Substitutions in a minibinder against vibriobactin-specific isochorismatase

The target is vibriobactin-specific isochorismatase from Actinomycetes, possibly a single domain of it.

Target sequence: MTEHAGDTHDPRDTWLRPKMHGPTRNGMALLIIDMQNAYFENPALAAVLPALLEHANELIRAARAAGRPVILVRTVHARDRSTWTLNMLDDDEGFAFPGTEQAAYVEGLQVGDAADIGKTRDNAFHGTRLREVIVELGVRHLLIGGVSTHSCVAQTAMAAFAEDLHVAIAGDVIASENPYLSEAALTFLSEEMRQPVLDQDSCLELLRG

Starting binder, a 70-residue miniprotein: MARLRRRVRRAKRRVRQFFSRLFRRVKYGFQQIAAEGGNAKEIGKAYEKTRKKLKEIEDKVLDELDKLVE

The predicted pose of the binder on its target:
Amino acid sequence: MTEHAGDTHDPRDTWLRPKMHGPTRNGMALLIIDMQNAYFENPALAAVLPALLEHANELIRAARAAGRPVILVRTVHARDRSTWTLNMLDDDEGFAFPGTEQAAYVEGLQVGDAADIGKTRDNAFHGTRLREVIVELGVRHLLIGGVSTHSCVAQTAMAAFAEDLHVAIAGDVIASENPYLSEAALTFLSEEMRQPVLDQDSCLELLRG
Amino acid sequence: MARLRRRVRRAKRRVRQFFSRLFRRVKYGFQQIAAEGGNAKEIGKAYEKTRKKLKEIEDKVLDELDKLVE
Repeated sequence: MTEHAGDTHDPRDTWLRPKMHGPTRNGMALLIIDMQNAYFENPALAAVLPALLEHANELIRAARAAGRPVILVRTVHARDRSTWTLNMLDDDEGFAFPGTEQAAYVEGLQVGDAADIGKTRDNAFHGTRLREVIVELGVRHLLIGGVSTHSCVAQTAMAAFAEDLHVAIAGDVIASENPYLSEAALTFLSEEMRQPVLDQDSCLELLRG
Repeated sequence: MARLRRRVRRAKRRVRQFFSRLFRRVKYGFQQIAAEGGNAKEIGKAYEKTRKKLKEIEDKVLDELDKLVE
């Protein structure tokens, strides 16, 4: 039986094995969530995209130079509604379909040979191979960035806690269109799960470390 | 002298935490203008310029703290 029937269109079947560039230090990976064109159609996110992208690429370069895995996650939905959330079904509106500009990573993101994991829920572990990739890589620590802070980032960080993973949040590589929810989410993660929000210099020190 | 170095490290940590929160608040302000109908590209440029100036100020403060133990 083939594990990848080849003729399925479930977007979660698209992932690649990340390359290792030298020895893995402290079992840490950089995880970047949903840096895709779809989300930056929102003007509040679009306004901060250039700075977000610059800081994300800086972390990607540092992770690669230190031989740490880079894992990219993006939302991809099937057009036939089979992957749609309850809210998408209620709204009768999908997005980020395979092969569209919406689903593509933002221009200039240094994707390279990073793992590319498709998801259909906010929690990047849900219904994906993310857990298996992390185990295969021997990763016990995640530095997480991406959009949006209060939704996909926060839910993935909480799920990582449930997987017994140590998490830090890359404070200059996250963004949200909802400041109130963003600050609440960061407070919850830091106080309840001890997942600190790190400034860019601290993230770089951690990756290079 | 070890006490002074520890106090400087603590002060630097407090400075970084202050600027981290400041950067987020400044970002939210620019994002709100964009959400209310402003030109996202021009607002983004203003945000980047402002953030860089604030980072320069943070770096100067941290440098001055380091001079206390040199």

All structures and effects described here come from comparing computed complexes, and none has been measured.

The first trial combines Y28N and A34L in the binder's first helix. Y28 lies against target P179 and E183 and hydrogen bonds to target S182 and E183, while A34 rests on target P43. Should the pair be adopted, the target is predicted to be held far more weakly. No reliable complex emerges, and the starting design remains the running best. Asparagine probably cannot match the reach of tyrosine, and leucine may crowd the proline, but the two effects cannot be separated.

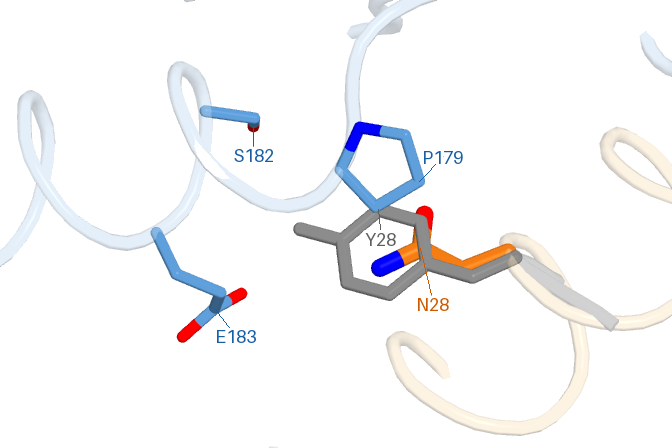
Y28N laid onto the earlier pose beside target P179, S182 and E183, with the old side chain gray, the new one orange and target residues blue. Throughout, dashed lines are the polar contacts of just the one model drawn; the text follows the consensus of the predictions, so the two can differ.

The next trial makes G37E in the loop between the binder's helices, where the glycine has no lasting contact with the target. The predicted outcome is essentially no change in affinity. The glutamate also stays clear, which probably explains the tolerance. Nearby contacts reshuffle, with binder A40 taking over target P43 from binder A34. The substitution is not kept.

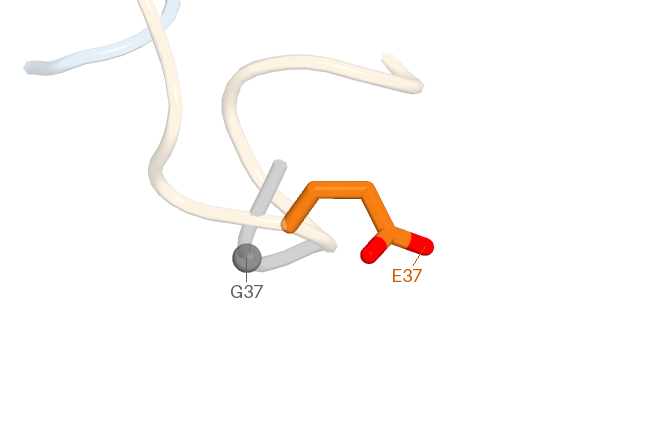
G37E, with no target residue near enough to be drawn.

Q31N and E48D each shorten a binder side chain by one carbon. Q31, in the first helix, hydrogen bonds to the backbone of target A44 and S176 and lies against target A44 and V48. E48, in the second, only grazes target P50 and A51. The pair appears strongly detrimental to predicted binding and is discarded. The binder cannot be placed with confidence. Asparagine may fall short of the backbone groups that glutamine reaches, although E48D could contribute.

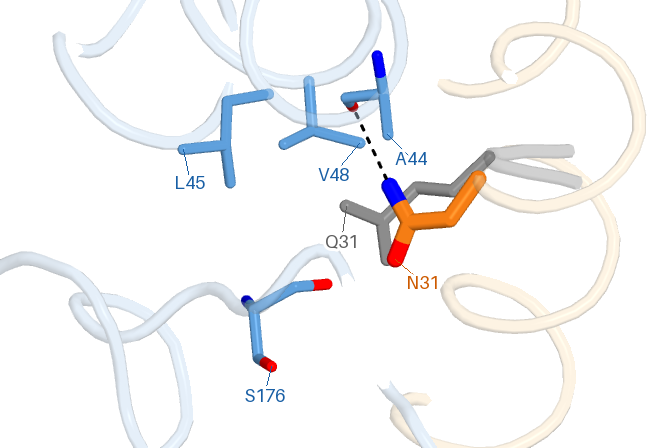
Q31N among target A44, L45, V48 and S176.

Y47W enlarges the second-helix aromatic residue that covers target V48 and A51. Once it is in the sequence, affinity is expected to be about unchanged. Tryptophan keeps V48 but not A51, while binder R21 gains a salt bridge to target E183 and binder E48 a hydrogen bond to the backbone of target A51. Either ring seems able to cover the valine, and the running best retains tyrosine.

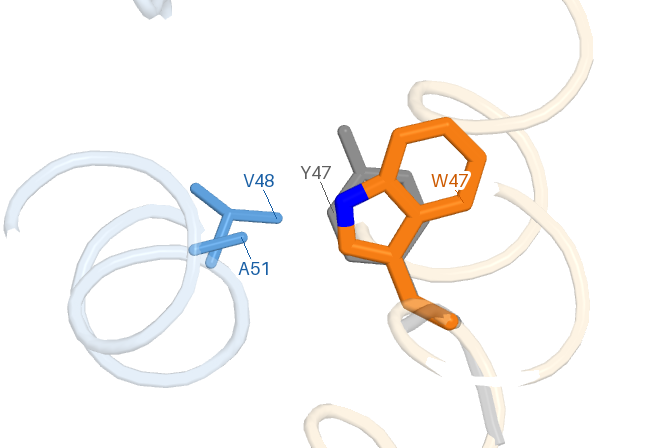
Y47W beside target V48 and A51, with the old binder laid onto the new pose.

Y47D replaces the same ring over target V48 and A51 with a short acidic side chain. In this variant, modeled recognition of the target is far poorer than in the running best. No dependable binding pose is found, and the substitution is dropped. Aspartate probably leaves the valine uncovered and brings a charge to a nonpolar surface that cannot compensate for lost water.

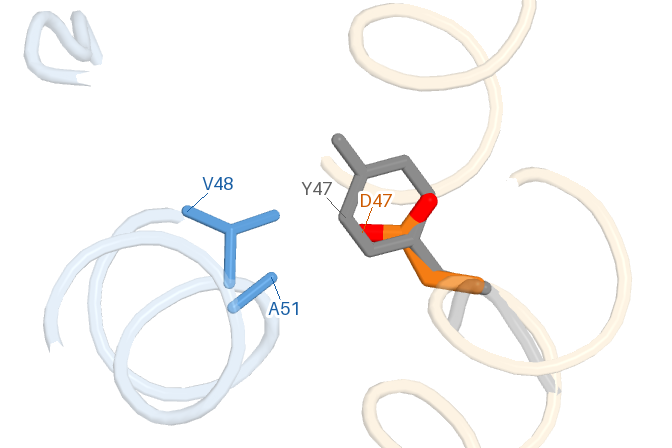
Y47D laid onto the earlier pose beside target V48 and A51.

A34K puts a long, positive side chain where the binder's alanine meets target P43. When it is modeled, the complex is greatly destabilized. The binder's position becomes uncertain, and alanine stays. This end of the first helix probably approaches the target too closely to accommodate lysine.

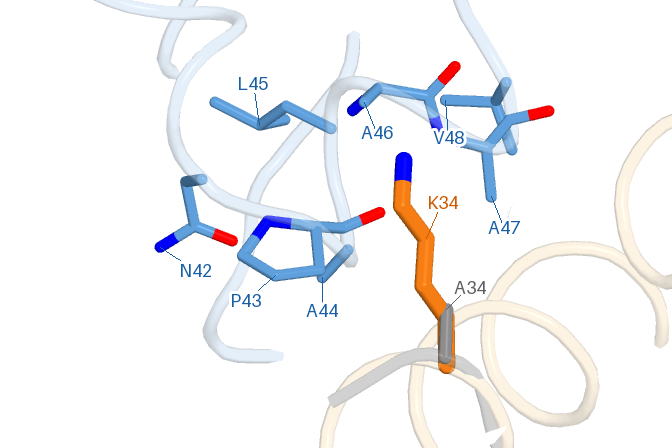
A34K laid onto the earlier pose beside target residues N42 to V48.

The next trial pairs A40S with Y47K in the second helix, where A40 touches target A47 and Y47 covers target V48 and A51. Should both be adopted, the predicted hold on the target is much weaker. No trustworthy complex forms, and neither is kept. Both add polarity against a nonpolar target helix. Together with Y47D, this suggests that binder position 47 tolerates neither charge, though the serine may share responsibility.

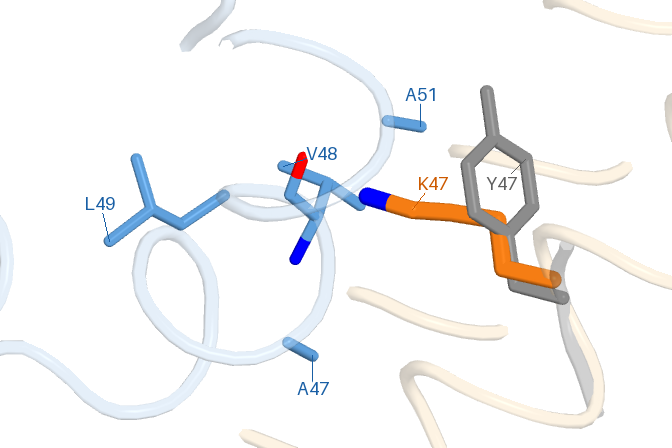
Y47K laid onto the earlier pose beside target A47, V48, L49 and A51.

A34D introduces a negative charge at the binder alanine facing target P43. The predicted outcome is a large loss of affinity. The variant has no well-defined pose and is set aside. Since lysine, aspartate and the leucine-containing pair all fare badly, limited room is a more economical explanation than the sign of the charge.

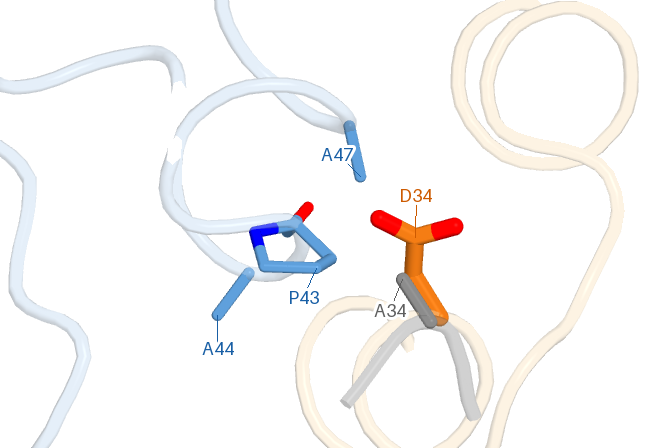
A34D beside target P43, A44 and A47.

R24L and Q31E both alter the first helix. R24 forms a salt bridge with target E183 and leans on target L186, while Q31 bonds to the backbone of target A44 and S176. The combination appears highly detrimental to computed binding and is rejected. No credible arrangement is obtained. Leucine cannot form the salt bridge, and charged glutamate cannot donate hydrogen bonds as glutamine does, so either could be responsible.

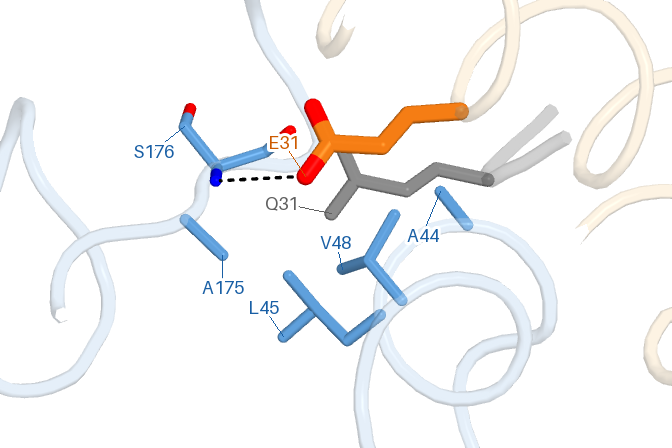
Q31E among target A44, L45, V48, A175 and S176.

A40Y and E64K lie at opposite ends of the second helix. A40 touches target A47, and E64 has no persistent partner on the target. Once both are in the sequence, predicted affinity is higher, and this design becomes the running best. Y40 spreads over target A46 and A47, although binder A34 loses target P43. K64 remains out of contact. The ring's wider nonpolar coverage is the likelier cause, but lysine could also help through overall charge, as this target surface is rich in acids.

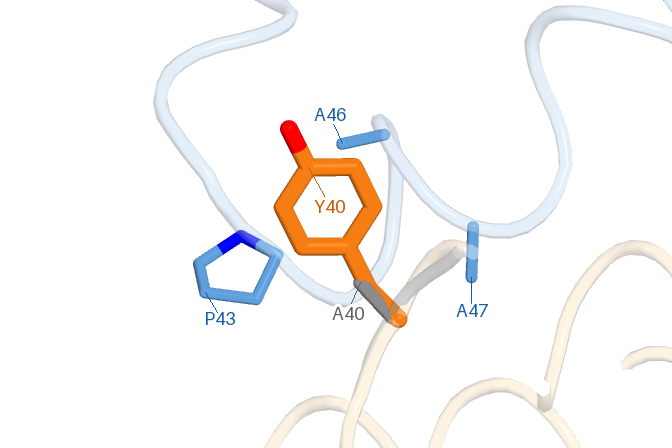
A40Y beside target P43, A46 and A47, with the old binder laid onto the new pose.

Q31M and E58Q are then made on that design. Q31 holds the backbone of target A44 and S176, and E58, in the second helix, sits near the like charge of target D199. In this variant, predicted recognition improves over the running best, and both substitutions are carried forward. M31 gives up the hydrogen bonds but fits against target A44, L45, V48 and S176. Q58 only brushes target D199, which now forms a salt bridge with binder R16. Better nonpolar filling and relief of repulsion are both plausible, and their shares are unknown.

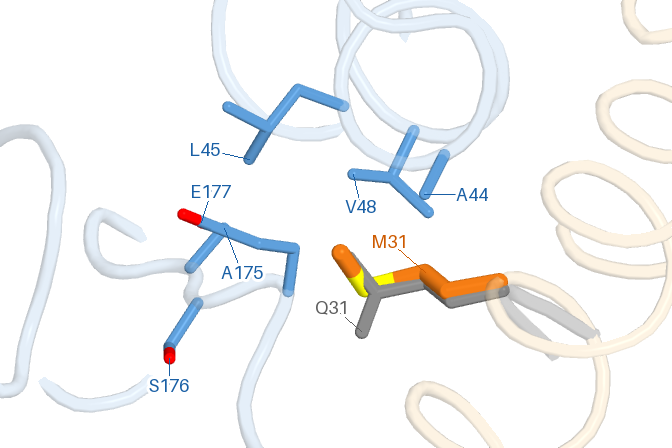
Q31M among target A44, L45, V48 and S176.

M31Q and Y47L restore the original glutamine and shrink the second-helix ring. Beforehand, M31 contacts target A44, L45, V48 and S176, and Y47 covers target V48. When the pair is modeled, the complex is destabilized, so the running best stands. Q31 recovers its backbone bonds but loses target L45, and L47 hardly reaches the valine. Binder Y40 also leaves target P43, and binder R51 loses its salt bridge to target D172. Thinner packing around the target helix may explain the decline.

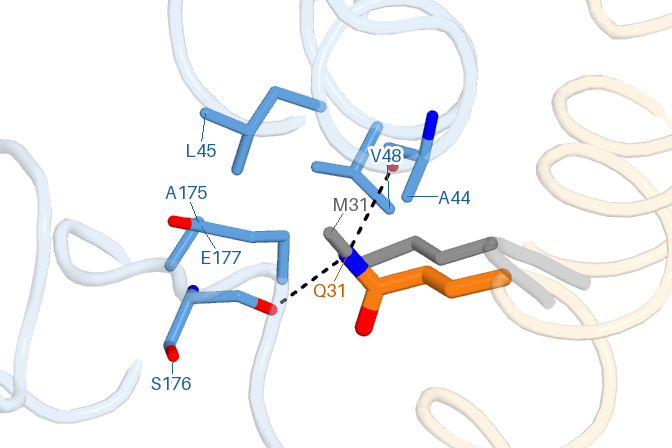
M31Q among target A44, L45, V48 and S176.

R24W replaces the binder arginine that pairs with target E183 and rests on target L186. Should it be adopted, the target is expected to be held more weakly. Tryptophan reaches target R12, W15, S182, E183 and L186, but the binder shifts. Besides the salt bridge at position 24, binder R16 loses its bridge to target D199, binder K27 leaves target V48, and binder Y28 loses its hydrogen bond to target S182. New contacts, including a salt bridge from binder R21 to target D13, apparently do not repay the displacement. Arginine is retained.

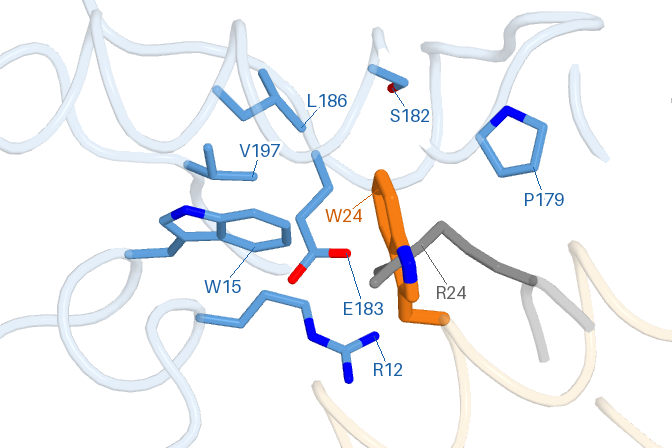
R24W among target R12, W15, S182, E183 and L186.

F23K changes a first-helix phenylalanine that makes no consistent contact with the target. The predicted outcome is a gain of affinity, and the substitution joins the running best. K23 forms a salt bridge with target D172. Nearby, binder R16 settles against target D199, and binder Q58 hydrogen bonds to the same aspartate. The lysine is the only change, and it probably helps by turning an idle position into a partner for the acidic patch.

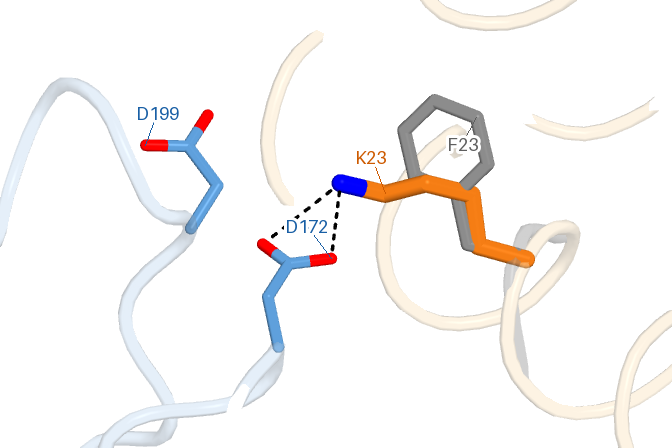
F23K beside target D172 and D199.

M31A and Y40S reduce the binder side chains along one target helix, where M31 contacts A44, L45 and V48 and Y40 covers P43, A46 and A47. The pair appears detrimental to predicted binding and is not kept. A31 touches only target A44. S40 retains target A47 and hydrogen bonds to the backbone of target P43. That bond seemingly cannot replace the nonpolar coverage lost at the two positions.

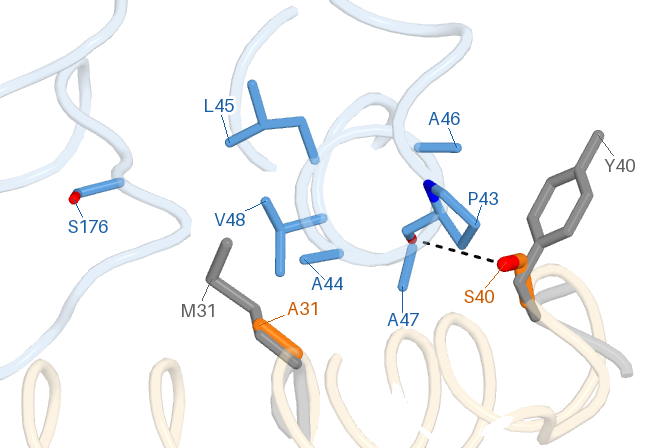
M31A and Y40S beside target residues P43 to V48 and S176.

E48M and Q58Y both fall in the second helix. E48 rests on target A51, and Q58 hydrogen bonds to target D199. Once both are in the sequence, computed affinity is much lower, and they are discarded. M48 adds target P50 and Y58 keeps the hydrogen bond, so their own contacts do not explain the loss. Binder R16, however, loses both its packing and its salt bridge with target D199. The bulky tyrosine may displace it, though this is not tested separately.

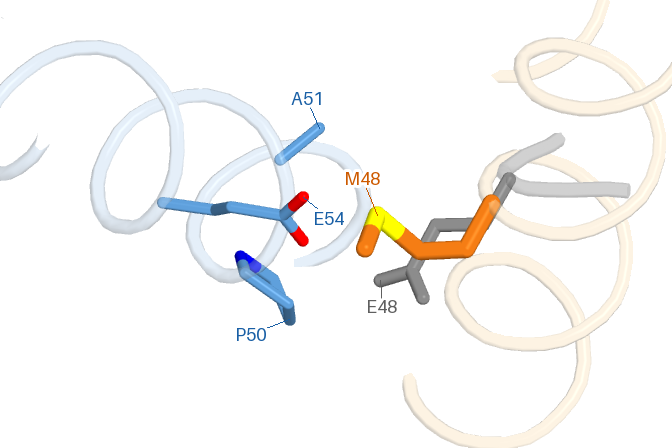
E48M beside target P50, A51 and E54.

R16N and M31L change the first helix, where R16 lies against target D199 in a salt bridge and M31 contacts target A44, L45 and V48. In this variant, predicted recognition is far poorer than in the running best, which stays in place. N16 scarcely reaches target D199, and binder Q58 loses its bond to that residue. Branched L31 keeps target A44 and V48 but misses L45. Both the disrupted charge network and the shorter reach of leucine may contribute.

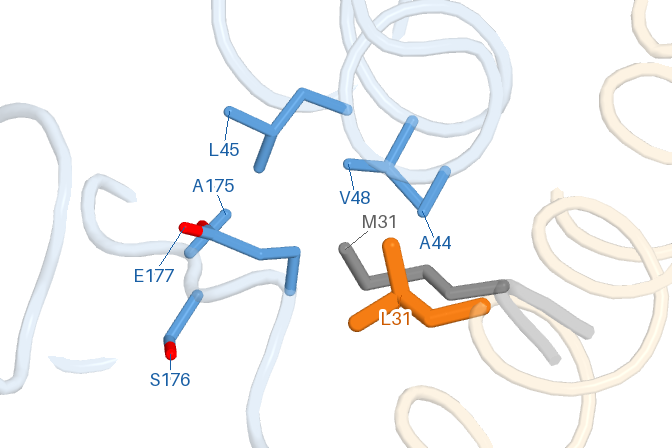
M31L among target A44, L45, V48 and S176.

The best design overall carries F23K, Q31M, A40Y, E58Q and E64K. It has a confidently modeled interface and is predicted to bind far better than the starting design.

Final sequence: MARLRRRVRRAKRRVRQFFSRLKRRVKYGFMQIAAEGGNYKEIGKAYEKTRKKLKEIQDKVLDKLDKLVE

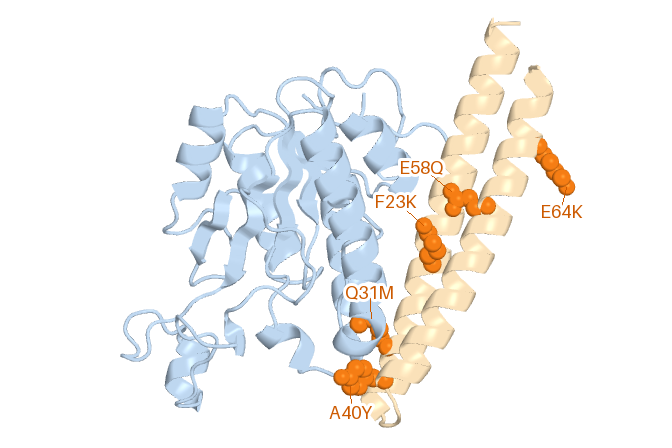
The final complex, with the target pale blue, the binder pale orange and the side chains that differ from the start as orange spheres.

The predictions favor a binder that covers the target's nonpolar stretch from P43 to A51 and meets the neighboring acids with positive charge. The nonpolar side suits methionine at binder position 31, tyrosine at 40, an aromatic ring at 47 and a small alanine at 34, although the evidence for 31 and 40 comes only from paired substitutions. On the acidic side, binder R16, K23, R24 and K55 pair with target D199, D172, E183 and D201, respectively, and neutral Q58 hydrogen bonds to target D199. Binder Y28 supplies both packing and hydrogen bonds around target P179, S182 and E183, while binder K27 and R51 anchor to target I174 and H55.

The predictions disfavor larger or charged residues at binder position 34, charge at 47 and tryptophan at 24. With less certainty, they also disfavor shorter side chains at 16, 28 and 31 and a bulky ring at 58. Added contacts are not favored when they come at the cost of established salt bridges.